The target was a bacterial [ribosomal protein bS18]-alanine N-acetyltransferase, an enzyme that acetylates the amino terminus of a ribosomal protein. The site lay mostly on its strands and the adjoining loops, where tyrosines and valines sat among charged side chains. Every structure and outcome here was predicted by computer, and none was measured in an experiment.

The target sequence was: MARLEQRCFPHDAWSEETFWAELAQRPRRSYWVAVDDARDGGEVVGYAGLDVAGDLADVMTVAVDPRRRGSGLGTRLLETMHGRAEGAGARAVLLEVRADNHGARSLYAGLGYQVVRVRPGYYRSTGSAPPVDALVMRKELVGP

The starting design, a 73-residue minibinder, was: SSLVRRAIRFFLENYKKSPGSSPKHRELISEMIAILFRLAKEKGEASPELVAAVKEFVQAVKDAGGPDISYLF

Co-folded model of the target and the binder:
Amino acid sequence: MARLEQRCFPHDAWSEETFWAELAQRPRRSYWVAVDDARDGGEVVGYAGLDVAGDLADVMTVAVDPRRRGSGLGTRLLETMHGRAEGAGARAVLLEVRADNHGARSLYAGLGYQVVRVRPGYYRSTGSAPPVDALVMRKELVGP
Amino acid sequence: SSLVRRAIRFFLENYKKSPGSSPKHRELISEMIAILFRLAKEKGEASPELVAAVKEFVQAVKDAGGPDISYLF
Repeated sequence: MARLEQRCFPHDAWSEETFWAELAQRPRRSYWVAVDDARDGGEVVGYAGLDVAGDLADVMTVAVDPRRRGSGLGTRLLETMHGRAEGAGARAVLLEVRADNHGARSLYAGLGYQVVRVRPGYYRSTGSAPPVDALVMRKELVGP
Repeated sequence: SSLVRRAIRFFLENYKKSPGSSPKHRELISEMIAILFRLAKEKGEASPELVAAVKEFVQAVKDAGGPDISYLF
């Protein structure tokens, strides 16, 4: 079960009690939904998922509506995940990103992630396009 | 209220548009849909149309060679 985040920014969401009761099946995973309340009923504009295993956390995904890229939403989602990971005792956060996703790579580098491994051809392509490498990037949550 | 149903529809559409997604991404989307659907049921917001859409999603995952995720629902 995942945590349905009220917002990456200070807004309310659904009951925390229901969230905790359902987390018993998957205690190490957290999920967020970013909601833009500027429109009637709110609009989902991003989401994220984090898996914490001991002193290491893994960003399972982070996604931002293309119309909101450059707005700082990706940074806010990642910072929220970093706080959760740190609070859960993680010392580092890992993620995987397509080598050709230059926007995401730039975002992660700006938040202190560094490439620590390359997985050649990890992302298969359709047609005649060559496979794309995955970059494994790592951020330290506490100093050495 | 309607935010939960909108969120479910958003994730269902995201899944349909990203058939080449990583296994981690698909697993996360499945879990988020499952959690939101349970919340919709608790709030009395799981319309017959929404139930049918979720059942179709579960079947689509199996048809694409993915796991049987019916246990999440």

Two binder helices faced the site. Helix 1 lay against the target's V33, V35, V44 and Y47, while helix 2 crossed its Y31 and Y47 and reached its R29, D58 and E96. All edits were made in the binder, each trial building on the running best, which at first was the starting design.

Trial 1 made two edits in helix 2, M32H/L39F. The methionine had rested on the target's Y31 and Y47, and the leucine on its W14. The pair was predicted to bind worse and was dropped. No reliable pose emerged, so contacts could not explain the result, though a polar histidine may have suited that aromatic patch poorly.

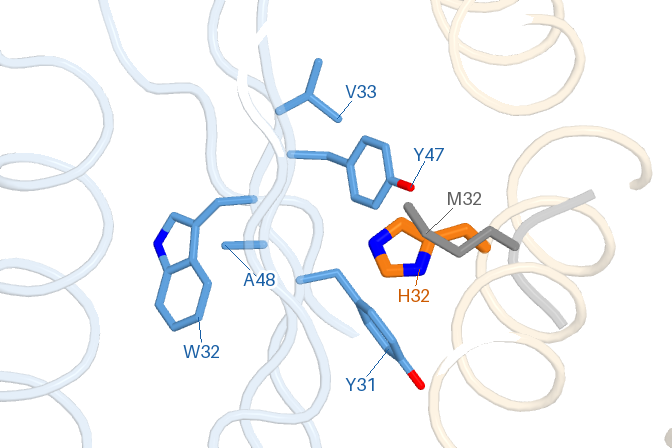
M32H is shown near target Y31 and Y47, with the old side chain gray, the new one orange and target residues blue. These views use one predicted model apiece and draw its polar contacts as dashes; the text goes by what most predictions agree on, which may be fewer bonds.

Trial 2, I69Y, changed a loop residue that had no lasting contact with the target. This variant was far superior by the score and became the running best. The tyrosine made no lasting contact either, but the binder shifted: its F10 gained the target's V45, G46 and D65, while its L28 and I29 left target Y47. The benefit was presumably indirect, perhaps arising within the binder's own fold.

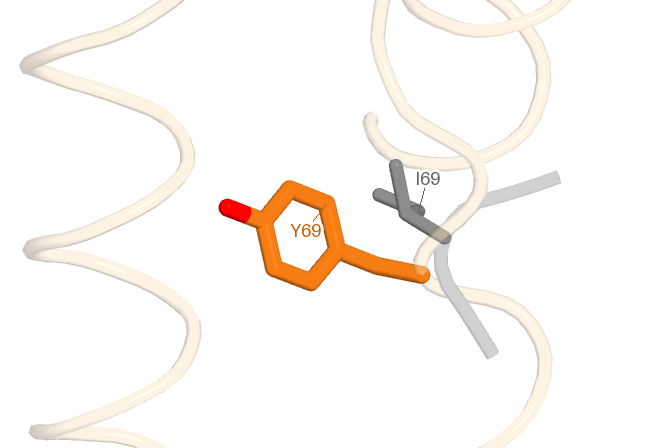
I69Y is shown, with no target residue near enough to draw.

Trial 3 tried N14Q/I35L. In helix 1, N14 had hydrogen-bonded to and packed against target Y47, and in helix 2, I35 had grazed target L23. Predicted binding was about the same, and neither edit was kept. Q14 only brushed Y47, whereas L35 settled against the target's L23 and Y31 in a shifted pose. A loss and a gain may have cancelled.

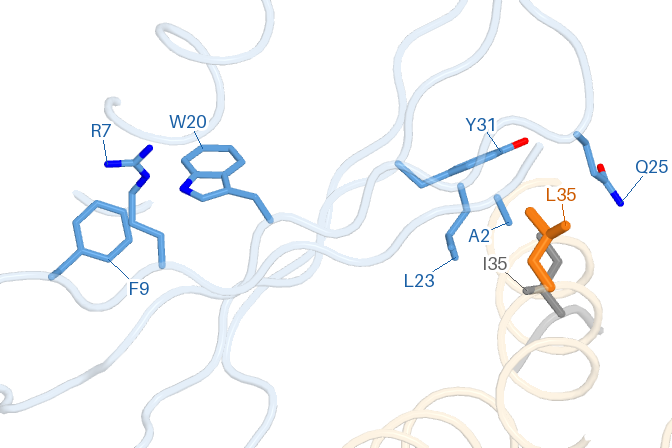
I35L is shown with target residues including L23 and Y31.

Trial 4 altered neighbours in helix 2, E27R/L28G. E27 had formed a salt bridge with target R29, and L28 had lain against the target's Y31, G49, M60 and T61. Together the edits were expected to enhance affinity, and both were carried forward. R27 leaned on M60, despite nearby positive charges on target R26 and R29, and G28 scarcely reached the surface. As the pose moved, binder H25 gained a hydrogen bond to T61 and binder I29 regained target Y47. Removing the leucine may have let the helix seat differently, although neither edit was tested alone.

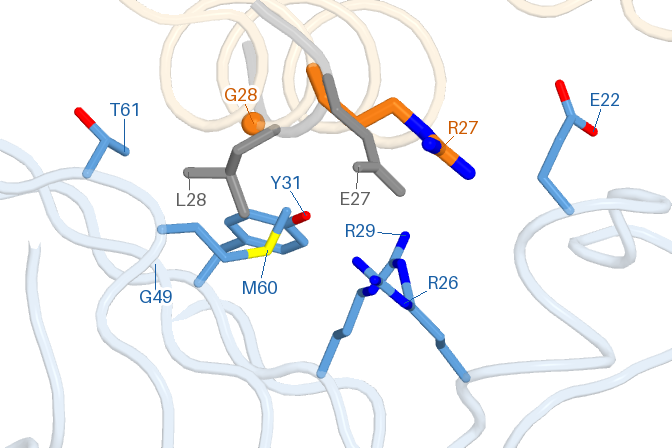
E27R/L28G is shown with target R26, R29, Y31, M60 and T61.

In trial 5, M32L replaced the helix 2 methionine lying on the target's Y31 and Y47. The designs were comparable by the score, so methionine stayed. Leucine kept only the Y31 contact in a shifted pose, suggesting that a hydrophobic side chain of similar size was enough here.

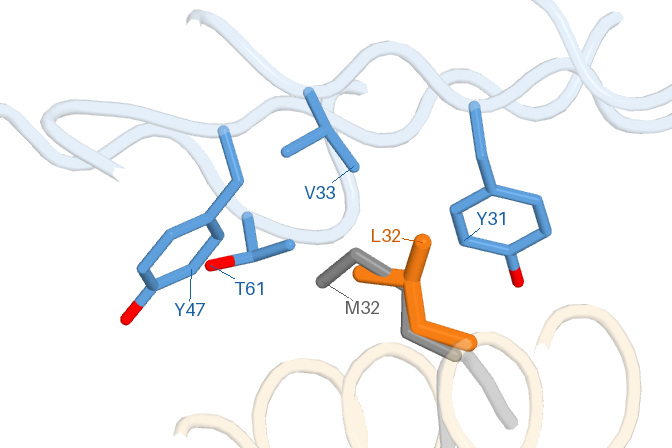
M32L is shown with target Y31, V33, Y47 and T61.

Trial 6 was S22Y/E31I. The loop residue S22 had skimmed the target's Y122 and Y123. E31, in helix 2, had packed against target R29 and Y31, with a salt bridge to the first and a hydrogen bond to the second. The variant was predicted to bind far worse and was set aside. It could not be placed with confidence. Isoleucine could supply neither polar bond, a plausible cost, but the bulky tyrosine may also have mattered.

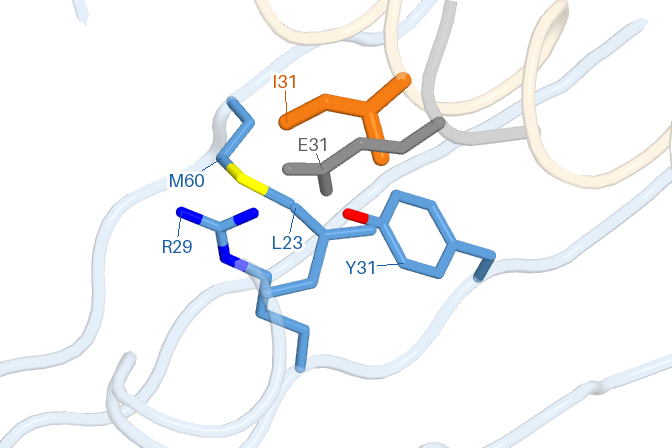
E31I is shown with target L23, R29, Y31 and M60.

Trial 7 made the single edit K24V in helix 2, where lysine had formed salt bridges with the target's D58 and E96 and lain along its M60. This was expected to reduce affinity sharply, and lysine was retained. Valine still touched M60, but both bridges vanished, and binder R27 lost its own M60 contact. The acidic patch appeared to need a long, positively charged partner.

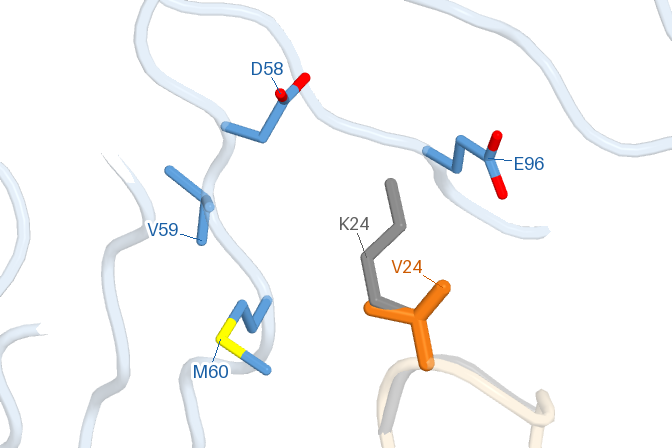
K24V is shown with target D58, V59, M60 and E96.

Trial 8 combined F11L/Y71E. In helix 1, F11 had covered the target's V33 and Y47, while the loop residue Y71 had no regular target partner. The result was inferior by the score and was not kept. L11 reached only Y47, and the pose shifted, bringing binder A7 onto V33 and taking binder H25 off Y47. Leucine was perhaps too small to span the patch, though Y71E could have contributed.

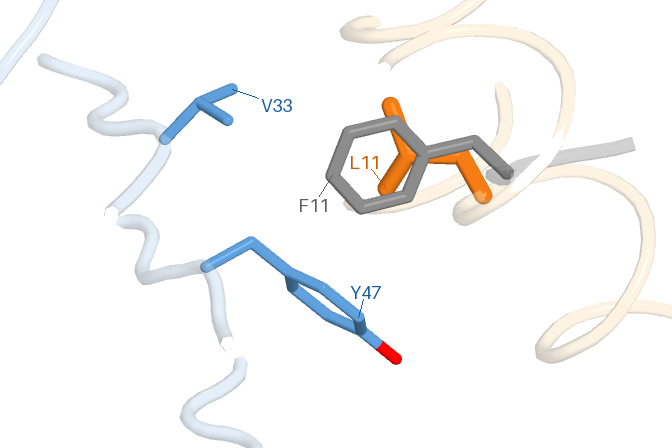
F11L is shown with target V33 and Y47.

Trial 9 introduced E31D/R38V in helix 2. E31 had bonded to the target's R29 and Y31, and R38 had no persistent contact in the running best. Expected affinity hardly moved, and the running best stood. In an adjusted pose, D31 kept the hydrogen bond to Y31 and formed salt bridges with target R26 and R29. A shorter acid could apparently do the same job.

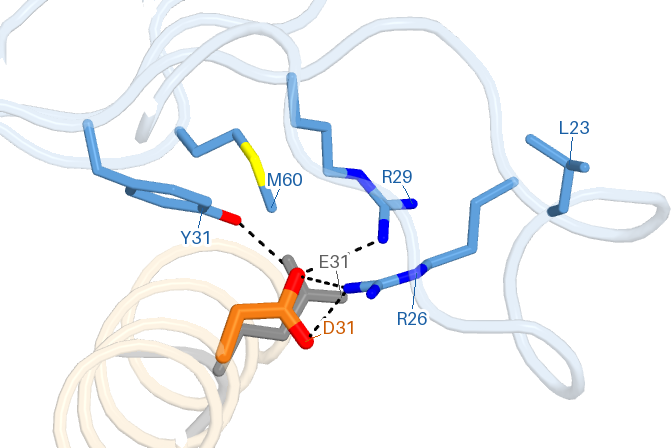
E31D is shown with target residues including R26, R29 and Y31.

Trial 10, E31I/Y69Q, replaced that same partner of target R29 and Y31, along with the loop tyrosine that lacked a steady target contact. By the score it was far inferior, and it was discarded. There was no dependable pose to inspect. Losing the acid, losing the earlier benefit of Y69, or both could have been responsible.

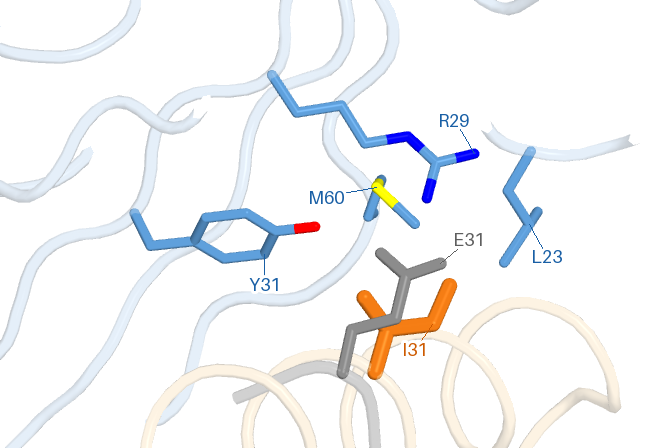
E31I is shown beside target R29 and Y31, along with L23 and M60.

Trial 11 brought in two glutamates, R5E/L39E. R5, in helix 1, had made no stable target contact, and L39, in helix 2, had lightly touched target R7. The design was predicted to bind better and became the running best. E39 formed a salt bridge with R7, while E5 stayed out of the interface. Binder I35 also gained R7, and binder H25 made a backbone-to-backbone hydrogen bond with target M60. The new charge pair was the likeliest explanation, but it was not isolated from R5E.

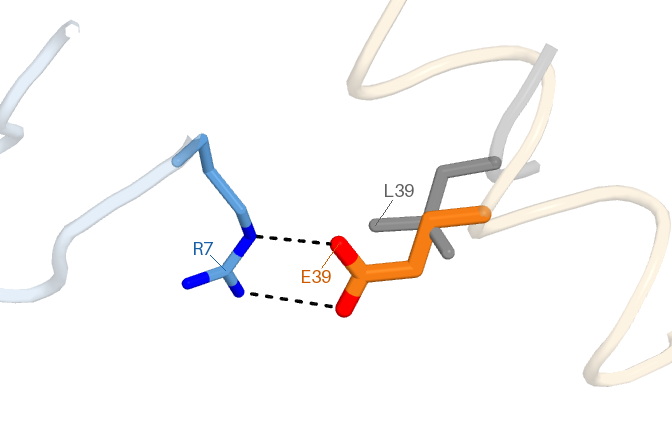
L39E is shown with target R7.

Trial 12 was F11L/E31L. F11 had sat on the target's V33 and Y47, and E31 had touched its F9 as well as bonding to R29 and Y31. These edits were expected to reduce affinity greatly, so neither went forward. L11 lost V33, and L31 lay against R29 and Y31 without polar bonds. Binder N14 also lost its hydrogen bond to Y47, and binder K43 approached the like-charged target R7. Packing alone seemed a poor substitute for the acid, though the smaller residue at 11 probably shared the cost.

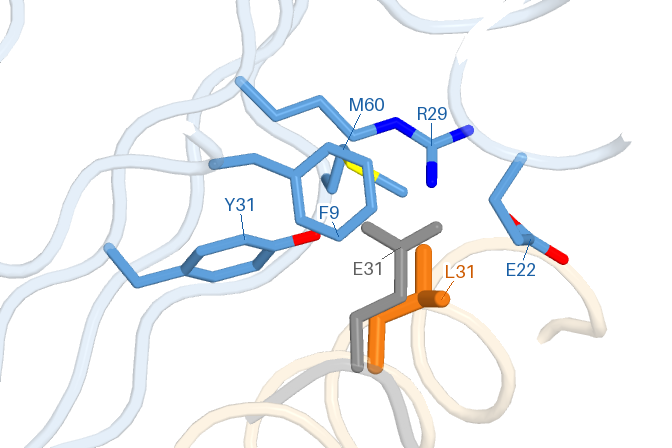
E31L is shown with target residues including F9, R29 and Y31.

Trial 13 enlarged two helix 1 residues with A7L/N14Y. A7 had just reached target V44, and N14 had hydrogen-bonded to target Y47. The variant, predicted to bind much worse, was dropped. Y14 kept a hydrogen bond to Y47 and packed against it, while L7 only brushed the target's V33, V35 and V44. Binder L3, however, lost V35 and G42 on the target, and binder R6 lost its bond to the G42 backbone. The added bulk may have lifted the start of the helix.

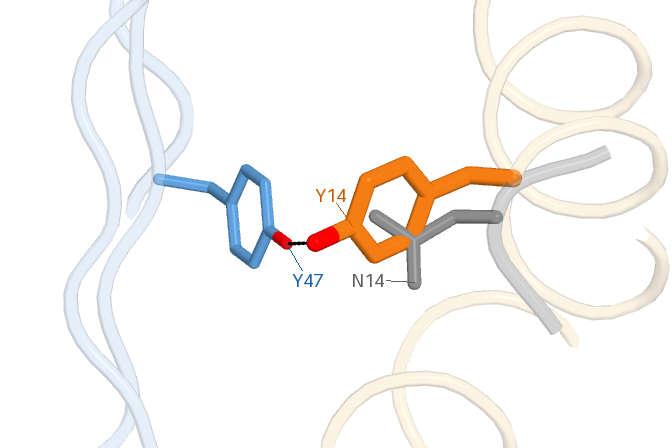
N14Y is shown with target Y47.

Trial 14, F11Y, added a hydroxyl to the ring that had contacted the target's V33 and Y47. That alone made the design far inferior by the score, and phenylalanine stayed. Y11 held Y47 but lost V33. The binder also lost the N14 hydrogen bond and I29 packing at Y47, and the H25 backbone bond to target M60. The patch probably had little room for an extra polar group.

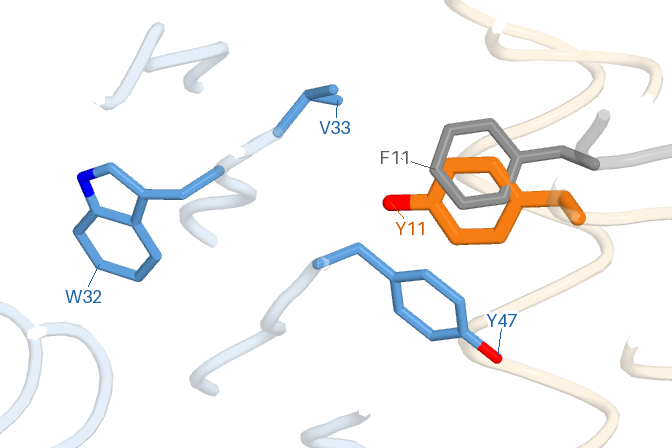
F11Y is shown with target W32, V33 and Y47.

Trial 15, Y69F, removed a hydroxyl from the loop tyrosine, which had no consistent target partner. Predicted affinity was essentially unchanged, and tyrosine remained. F69 rested against target F9 without evident benefit. The ring, more than its hydroxyl, seemed to be what counted here.

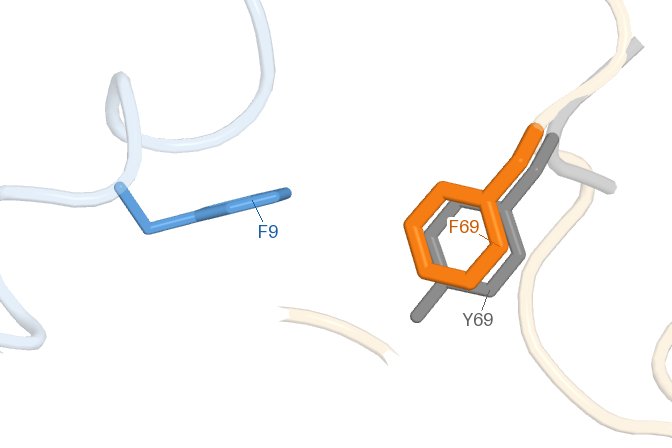
Y69F is shown with target F9.

Trial 16 put a glycine in each interface helix, A7G/A34G. A7 had grazed target V44, and A34 had made no sustained contact. The pair was predicted to bind far worse and was not adopted. G7 still grazed V44 and G34 gained nothing, so the contacts offered no explanation. Glycine's flexibility may have destabilized the helices.

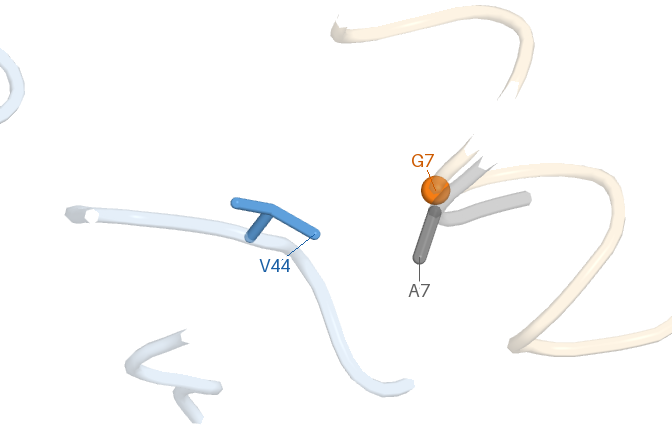
A7G is shown with target V44.

Trial 17 made I29Y/E31S in helix 2. I29 had leaned on target Y47, and E31 had engaged the target's F9, R29 and Y31. The edits were expected to reduce affinity by a wide margin, leaving the running best in place. No trustworthy pose was obtained. Serine lacked the acid's charge and reach, and tyrosine might have crowded Y47, but their effects could not be separated.

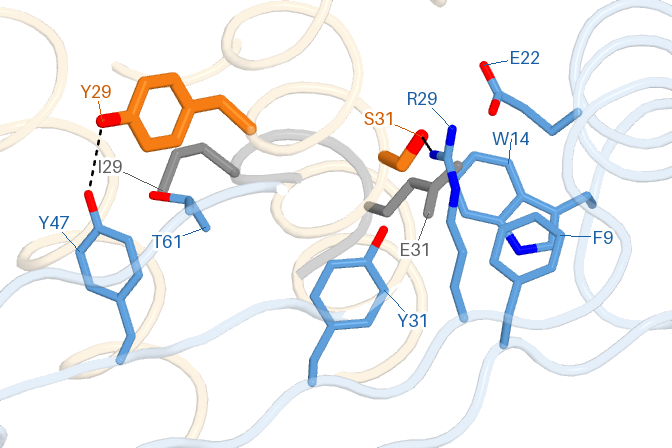
I29Y/E31S is shown with target residues including R29, Y31 and Y47.

Trial 18 tested N14L/M32F. N14 had supplied a hydrogen bond to target Y47, and M32 had rested on target Y31. Far inferior by the score, this variant was also left behind. L14 packed against Y47, and F32 spread across the target's Y31, W32, V33, Y47 and A48. Yet binder I29 lost Y47, and binder H25 lost its backbone bond to target M60. The larger ring may have displaced helix 2, with the loss of the polar N14 possibly adding to the cost.

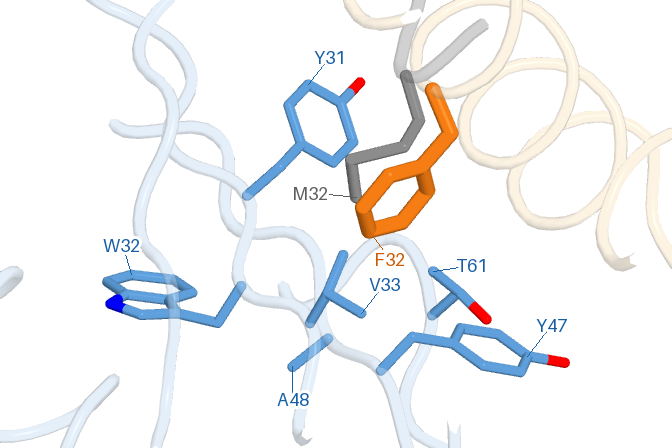
M32F is shown with target residues including Y31, W32, V33, Y47 and A48.

Trial 19, I35T, changed the helix 2 isoleucine nestled against the target's R7, F9 and Y31. It was predicted to bind worse, and isoleucine was kept. Threonine retained only R7, and the backbone bond from binder H25 to target M60 disappeared. A smaller, polar side chain seemed unable to cover the two aromatic rings.

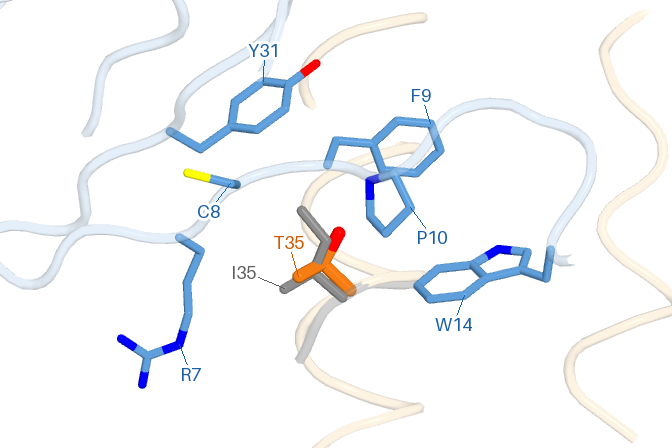
I35T is shown with target residues including R7, F9 and Y31.

The overall best was the design from trial 11, carrying R5E/E27R/L28G/L39E/I69Y. It was predicted to bind far better than the start, with a confidently modelled interface.

Its sequence was: SSLVERAIRFFLENYKKSPGSSPKHRRGISEMIAILFREAKEKGEASPELVAAVKEFVQAVKDAGGPDYSYLF

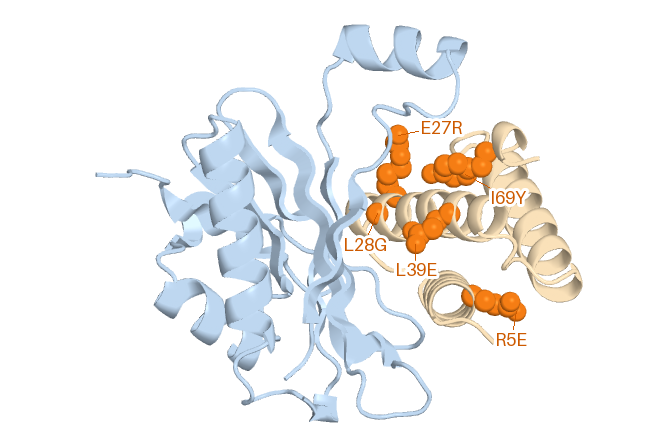
The whole final complex is shown with the target pale blue, the binder pale orange and side chains that differ from the start as orange spheres.

So what did this target want from a binder? On helix 2, the predictions favored matched charges: K24 for the target's D58 and E96, an acid at 31 for its R29 and Y31, and probably E39 for its R7. Between these they favored medium-sized hydrophobic residues at 29, 32 and 35, with H25 bonded to the target's M60 and T61 and the R27/G28 pair alongside. On helix 1, they favored phenylalanine at 11 against target V33 and Y47, supported by packing from L3 and F10 and hydrogen bonds from R6 and N14. An aromatic residue at loop position 69 was preferred too, probably for indirect reasons.

The clearest things to avoid, by these predictions, were losing the lysine at binder position 24, adding a hydroxyl at 11 and placing a small polar residue at 35. Combined edits also argued, less directly, against removing the acid at 31, adding bulk at 7, 29 or 32, and placing glycines at 7 and 34.